# Designing a minibinder against bacterial tRNA-specific adenosine deaminase

The target is a bacterial tRNA-specific adenosine deaminase.

Target sequence: MTEHHHFMQRAIELARQTSIVERAGGPFGCVIVRGDEIIAEGANRVIAEKDPTWHAEMAAIRTACSAIGTHDLSDCILYTSCEPCPMCYAAAWWARIDTIYYATTAQDAKECGNFDDVPIHEAVKLPGPDRALPVLGVEHEEMLKIWREFRDMPDRPHY

Starting binder: MKLRYELLAYSLFFAFILYRVETDNGEYYVKIRKTRRGIKIFVFDDDGNDVSLLIHHDGSITIKSNAKNEDEEEILKEQRKIIEYFYELLKSQ

Every structure and change in binding here is a computed prediction, not a measurement.

## Round 1

Is there any binding penalty from F14I/R36H/D50V/N66Y?

Result: Yes, a large predicted penalty, with no reliable bound structure. In the parent sequence, F14 rests against target W93, W94 and R96, R36 forms a salt bridge with target D75, D50 hydrogen-bonds to target Y101, and N66 touches target H4. Any of these could matter.

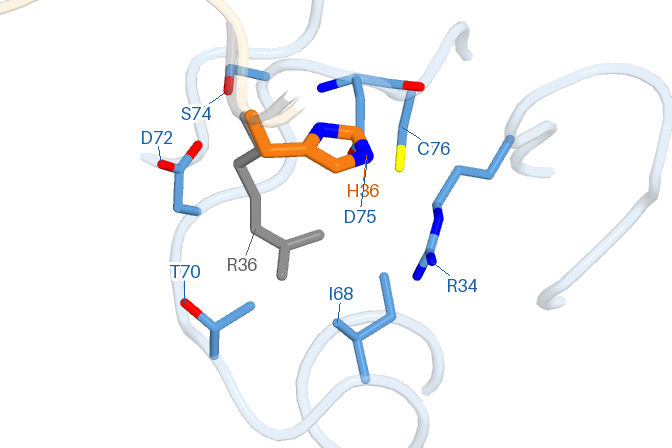
R36H overlaid on the parent's pose near target D72, S74 and D75, with the old side chain gray, the new one orange and target residues blue. Each close-up shows one of several predicted models, with close polar atoms joined by dashes; only those that persist from model to model count as bonds in the text.

## Round 2

Does F13A/F14M/A67E/E70Q weaken or strengthen association with the target?

Result: It weakens it sharply in the model, leaving the placement uncertain. Binder A67 and E70 have little contact to lose, so the likelier cause is removing both phenylalanine rings that meet target W94.

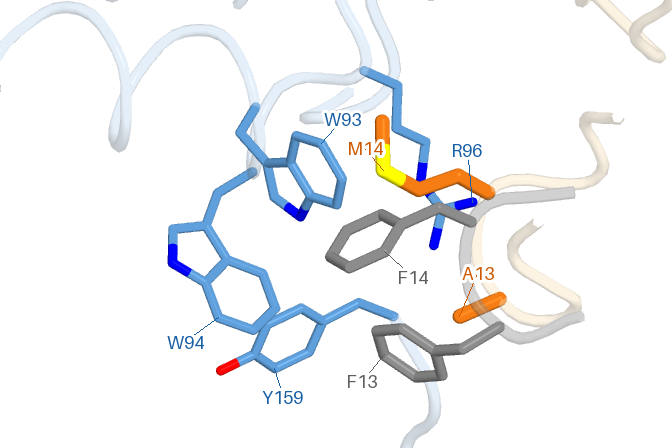
F13A and F14M beside target W93, W94, R96 and Y159.

## Round 3

Is binding lower or higher after F14L/K31E/K40Y/K64N?

Result: Much lower, by prediction, and again no dependable complex emerges. Besides losing the F14 ring, the binder gives up lysines that pair with target D98 (K40) and D36 (K64). K31E also puts a negative charge near target D98, which may repel it.

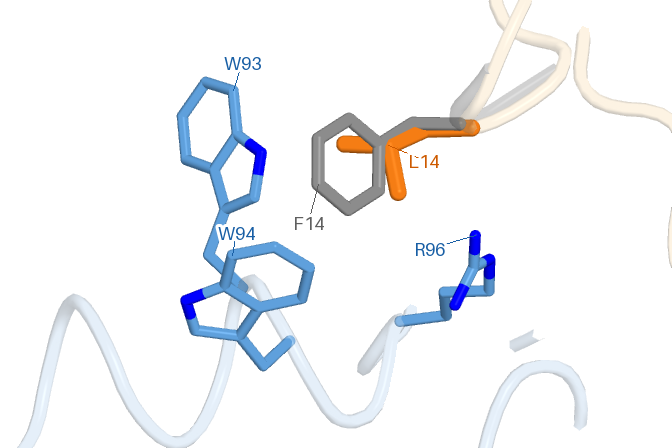
F14L overlaid on the parent's pose, with target W93, W94 and R96.

## Round 4

Does F14Y/F42K carry a binding penalty?

Result: Yes, one is predicted. F42 packed against target T99, whereas K42 forms a salt bridge with target D98 and hydrogen-bonds to T99 and Y101. Y14 gains a hydrogen bond to target W93 but leaves W94, and binder F13 loses its hold on W94 and R96. The added hydroxyl may unsettle this aromatic cluster.

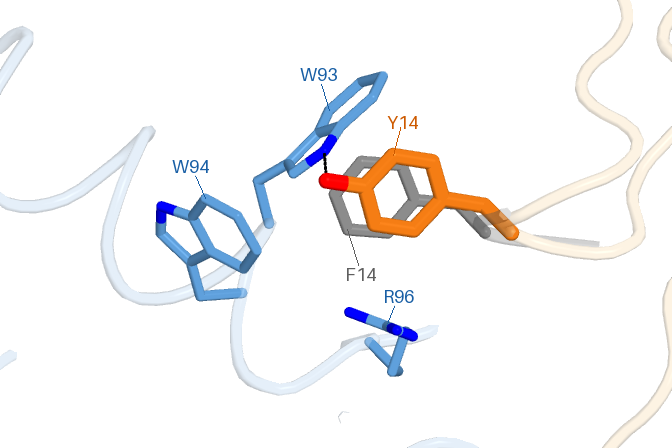
F14Y against target W93, W94 and R96.

## Round 5

Is the association weaker or stronger with F14D/F16R/A67V/E70I?

Result: Far weaker in the model, which cannot place the binder with confidence. Binder F14 and F16 both lie against target W93, and charged replacements are probably poor partners for its broad, largely nonpolar ring.

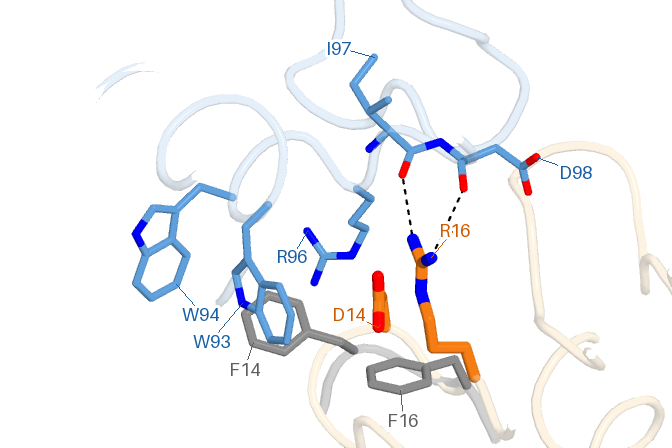
F14D and F16R near target W93, W94 and R96.

## Round 6

Does binding fall or rise after T35I/F42K?

Result: Neither; predicted binding is essentially the same, and the parent stays. I35 touches target S74 as threonine did. K42 pairs with target D98, while binder R36 and R37 lose contact with target D75, perhaps offsetting the gain. With F42K tolerated here, F14Y becomes the likelier problem in round 4.

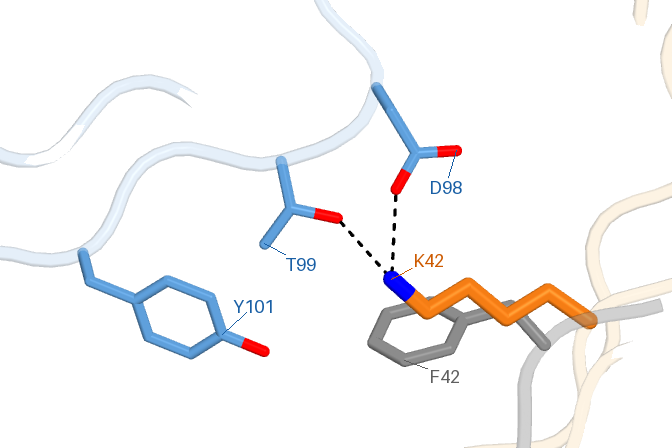
F42K beside target D98, T99 and Y101.

## Round 7

Is there a binding cost to F13W/T35H/R37Y/N66S?

Result: Yes, the model predicts a cost. The larger W13 leaves target W94 for H158 and Y159. H35, Y37 and S66 gain hydrogen bonds to target S74, R34 and H4, respectively, but binder R36 stops packing against target D72. The new polar contacts may not make up for the lost packing.

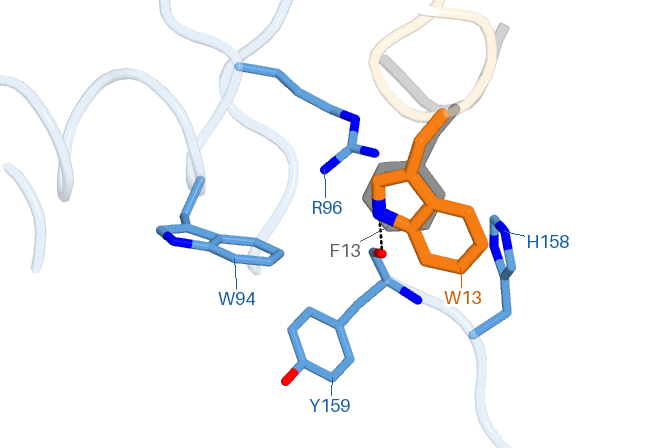
F13W among target W94, R96, H158 and Y159.

## Round 8

Does R33K/E70A weaken or strengthen the association?

Result: It does neither in the prediction, so the parent is kept. Like arginine, K33 forms a salt bridge with target D98 and hydrogen-bonds to the backbone of S74 and R96, suggesting that either long cation fits. Binder position 70 makes no lasting contact before or after.

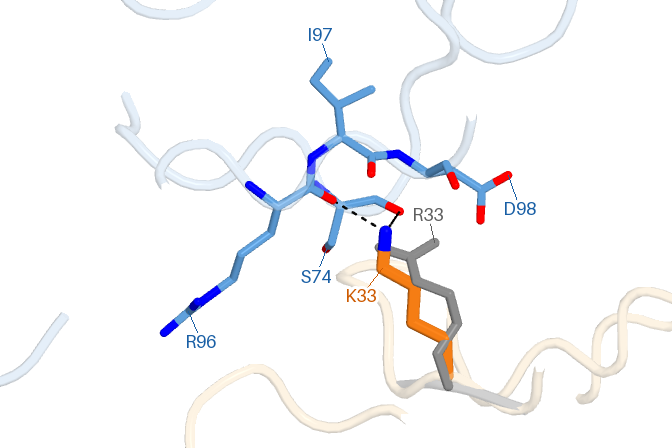
R33K with target S74, R96, I97 and D98.

## Round 9

Is binding lower or higher with F14H/K40Y/D50Y/A67T?

Result: Predicted binding is far lower, with no trustworthy bound arrangement. Histidine is smaller and more polar than F14 and may suit the target's tryptophans less well. The side chains that engaged target D98 and Y101 are replaced too, so the cause is unresolved.

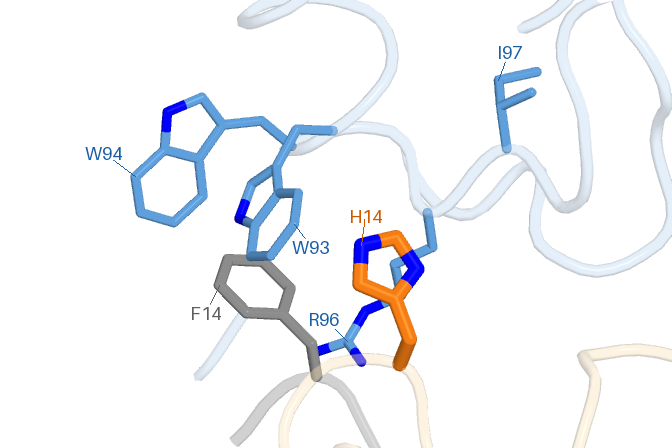
F14H near target W93, W94, R96 and I97.

## Round 10

Any binding penalty from R33M/F42K/G48A/K68A?

Result: None; the model predicts a gain, and this becomes the parent sequence. M33 still touches target D98 but loses arginine's polar bonds, while K42 supplies a salt bridge to D98 and hydrogen bonds to target T99 and Y101. A48 packs against Y101, and its backbone hydrogen-bonds to target H4, which A68 only grazes. The new contacts plausibly outweigh the losses, though no single substitution can take the credit.

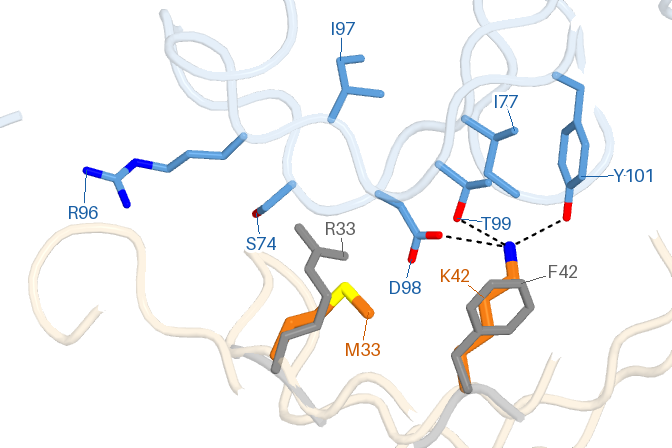
R33M and F42K around target S74, R96, D98, T99 and Y101.

## Round 11

Does F13A/D50F loosen or tighten the association?

Result: It loosens it greatly in the model. A13 keeps the backbone hydrogen bond to target R96 but loses the ring's packing against W94 and Y159. F50 trades a hydrogen bond to target Y101 for contact with H4. Either loss could be responsible.

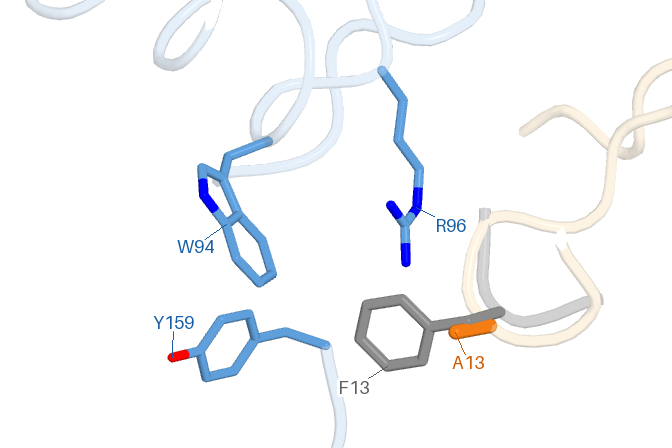
F13A beside target W94, R96 and Y159.

## Round 12

Is binding lower or higher after F16Y/E70Q?

Result: It is predicted to be lower. Y16 lies against target W93 just as phenylalanine did, and Q70 merely brushes target M1. The contacts do not explain the drop.

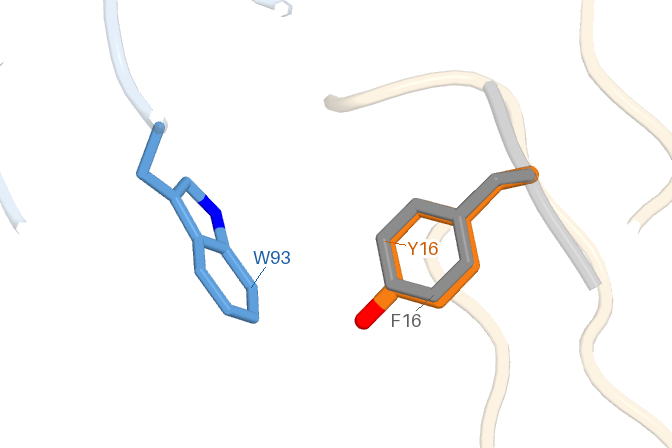
F16Y against target W93.

## Round 13

Is binding penalized by R37T/N66R?

Result: No, it is predicted to improve, and both substitutions enter the parent sequence. R66 keeps asparagine's contact with target H4, and adds a salt bridge to target E3 and a hydrogen bond to the backbone of G35. T37 gives up a salt bridge with target D75 but removes a positive charge near target R34. Longer reach at one position and less repulsion at the other may both help.

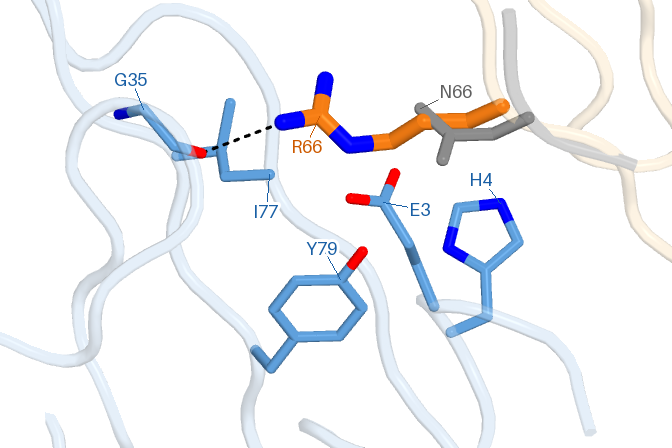
N66R among target E3, H4, G35, I77 and Y79.

## Round 14

Does M33R/D47N weaken or strengthen the association?

Result: It strengthens it in the model, giving a new parent sequence. M33 had slipped to a marginal contact with target D98. The restored arginine regains that salt bridge and the hydrogen bonds to the backbone of target S74 and R96. This probably explains the gain, since position 47 stays clear of the target, though the two are not tested separately.

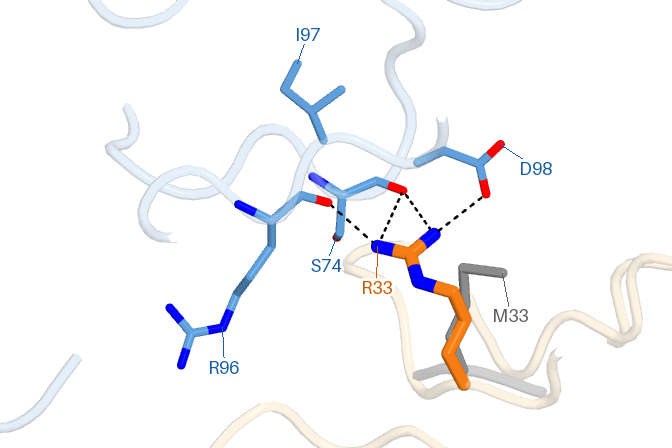
M33R with target S74, R96, I97 and D98.

## Round 15

Does binding go down or up after R33T/K42H?

Result: Down, according to the prediction. T33 scarcely reaches target D98, and H42 hydrogen-bonds to target D98 and T99 without lysine's salt bridge. Removing two positive partners of one aspartate is the likely cost.

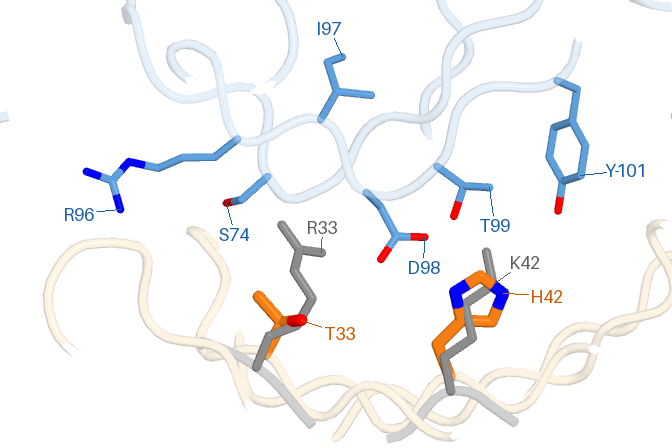
R33T and K42H near target S74, R96, D98 and T99.

## Round 16

Any binding penalty from F14L/R36Q/A67L/E70D?

Result: Yes, a large one is predicted. L14 keeps target W93 and R96 but loses W94, and binder F16 comes off W93. Neutral Q36 loses the salt bridge to target D75 and packing against T70. L67 and D70 keep their predecessors' contacts, which points toward the other two substitutions.

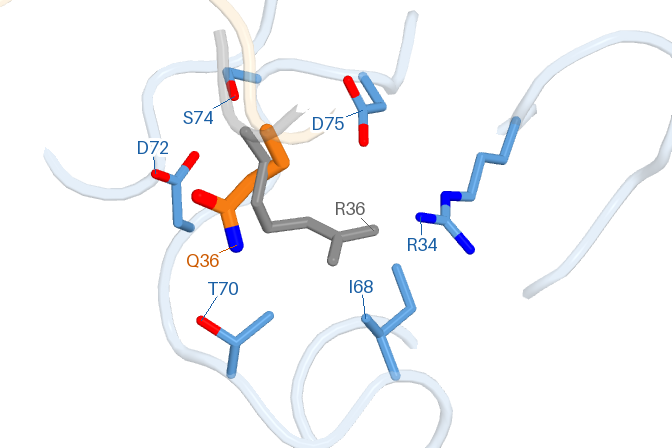
R36Q near target R34, T70, D72, S74 and D75.

## What this target wants

The best design comes from round 14 and carries R37T/F42K/D47N/G48A/N66R/K68A, with R33 lost and then restored. Its interface is modelled with confidence, and it is predicted to bind far better than the starting binder.

Final binder: MKLRYELLAYSLFFAFILYRVETDNGEYYVKIRKTRTGIKIKVFDDNANDVSLLIHHDGSITIKSRAANEDEEEILKEQRKIIEYFYELLKSQ

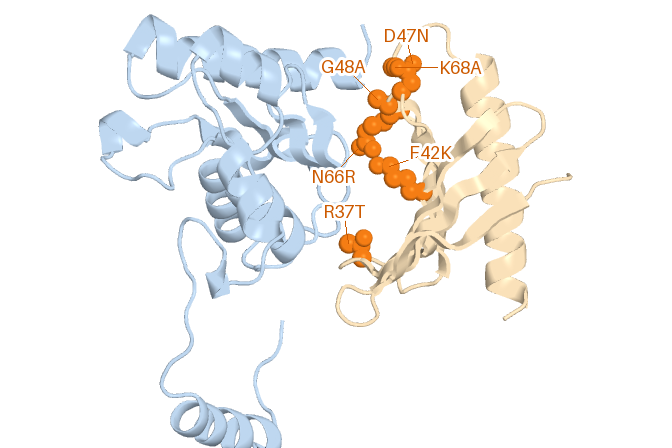
The final complex, with the target pale blue, the binder pale orange and side chains that differ from the start as orange spheres.

The predictions favor phenylalanine at binder positions 13, 14 and 16, covering target W93, W94 and R96. Every variant that changes one of them fares worse, even with another aromatic ring, although each also carries other substitutions.

They also favor long, positive side chains facing the target's acidic residues. Binder R33, K40 and K42 surround target D98, with lysine apparently acceptable at 33. Binder R36 pairs with target D75, K64 with target D36 and E3, and R66 with E3. Nearby, a small A48 and a hydrogen-bonding D50 meet target Y101.

The changes to avoid, on these predictions, are disturbing the phenylalanine cluster and removing positive partners of target D98 without supplying another. Positive charge is not needed everywhere: the best design has a neutral threonine at position 37, where arginine sat close to target R34.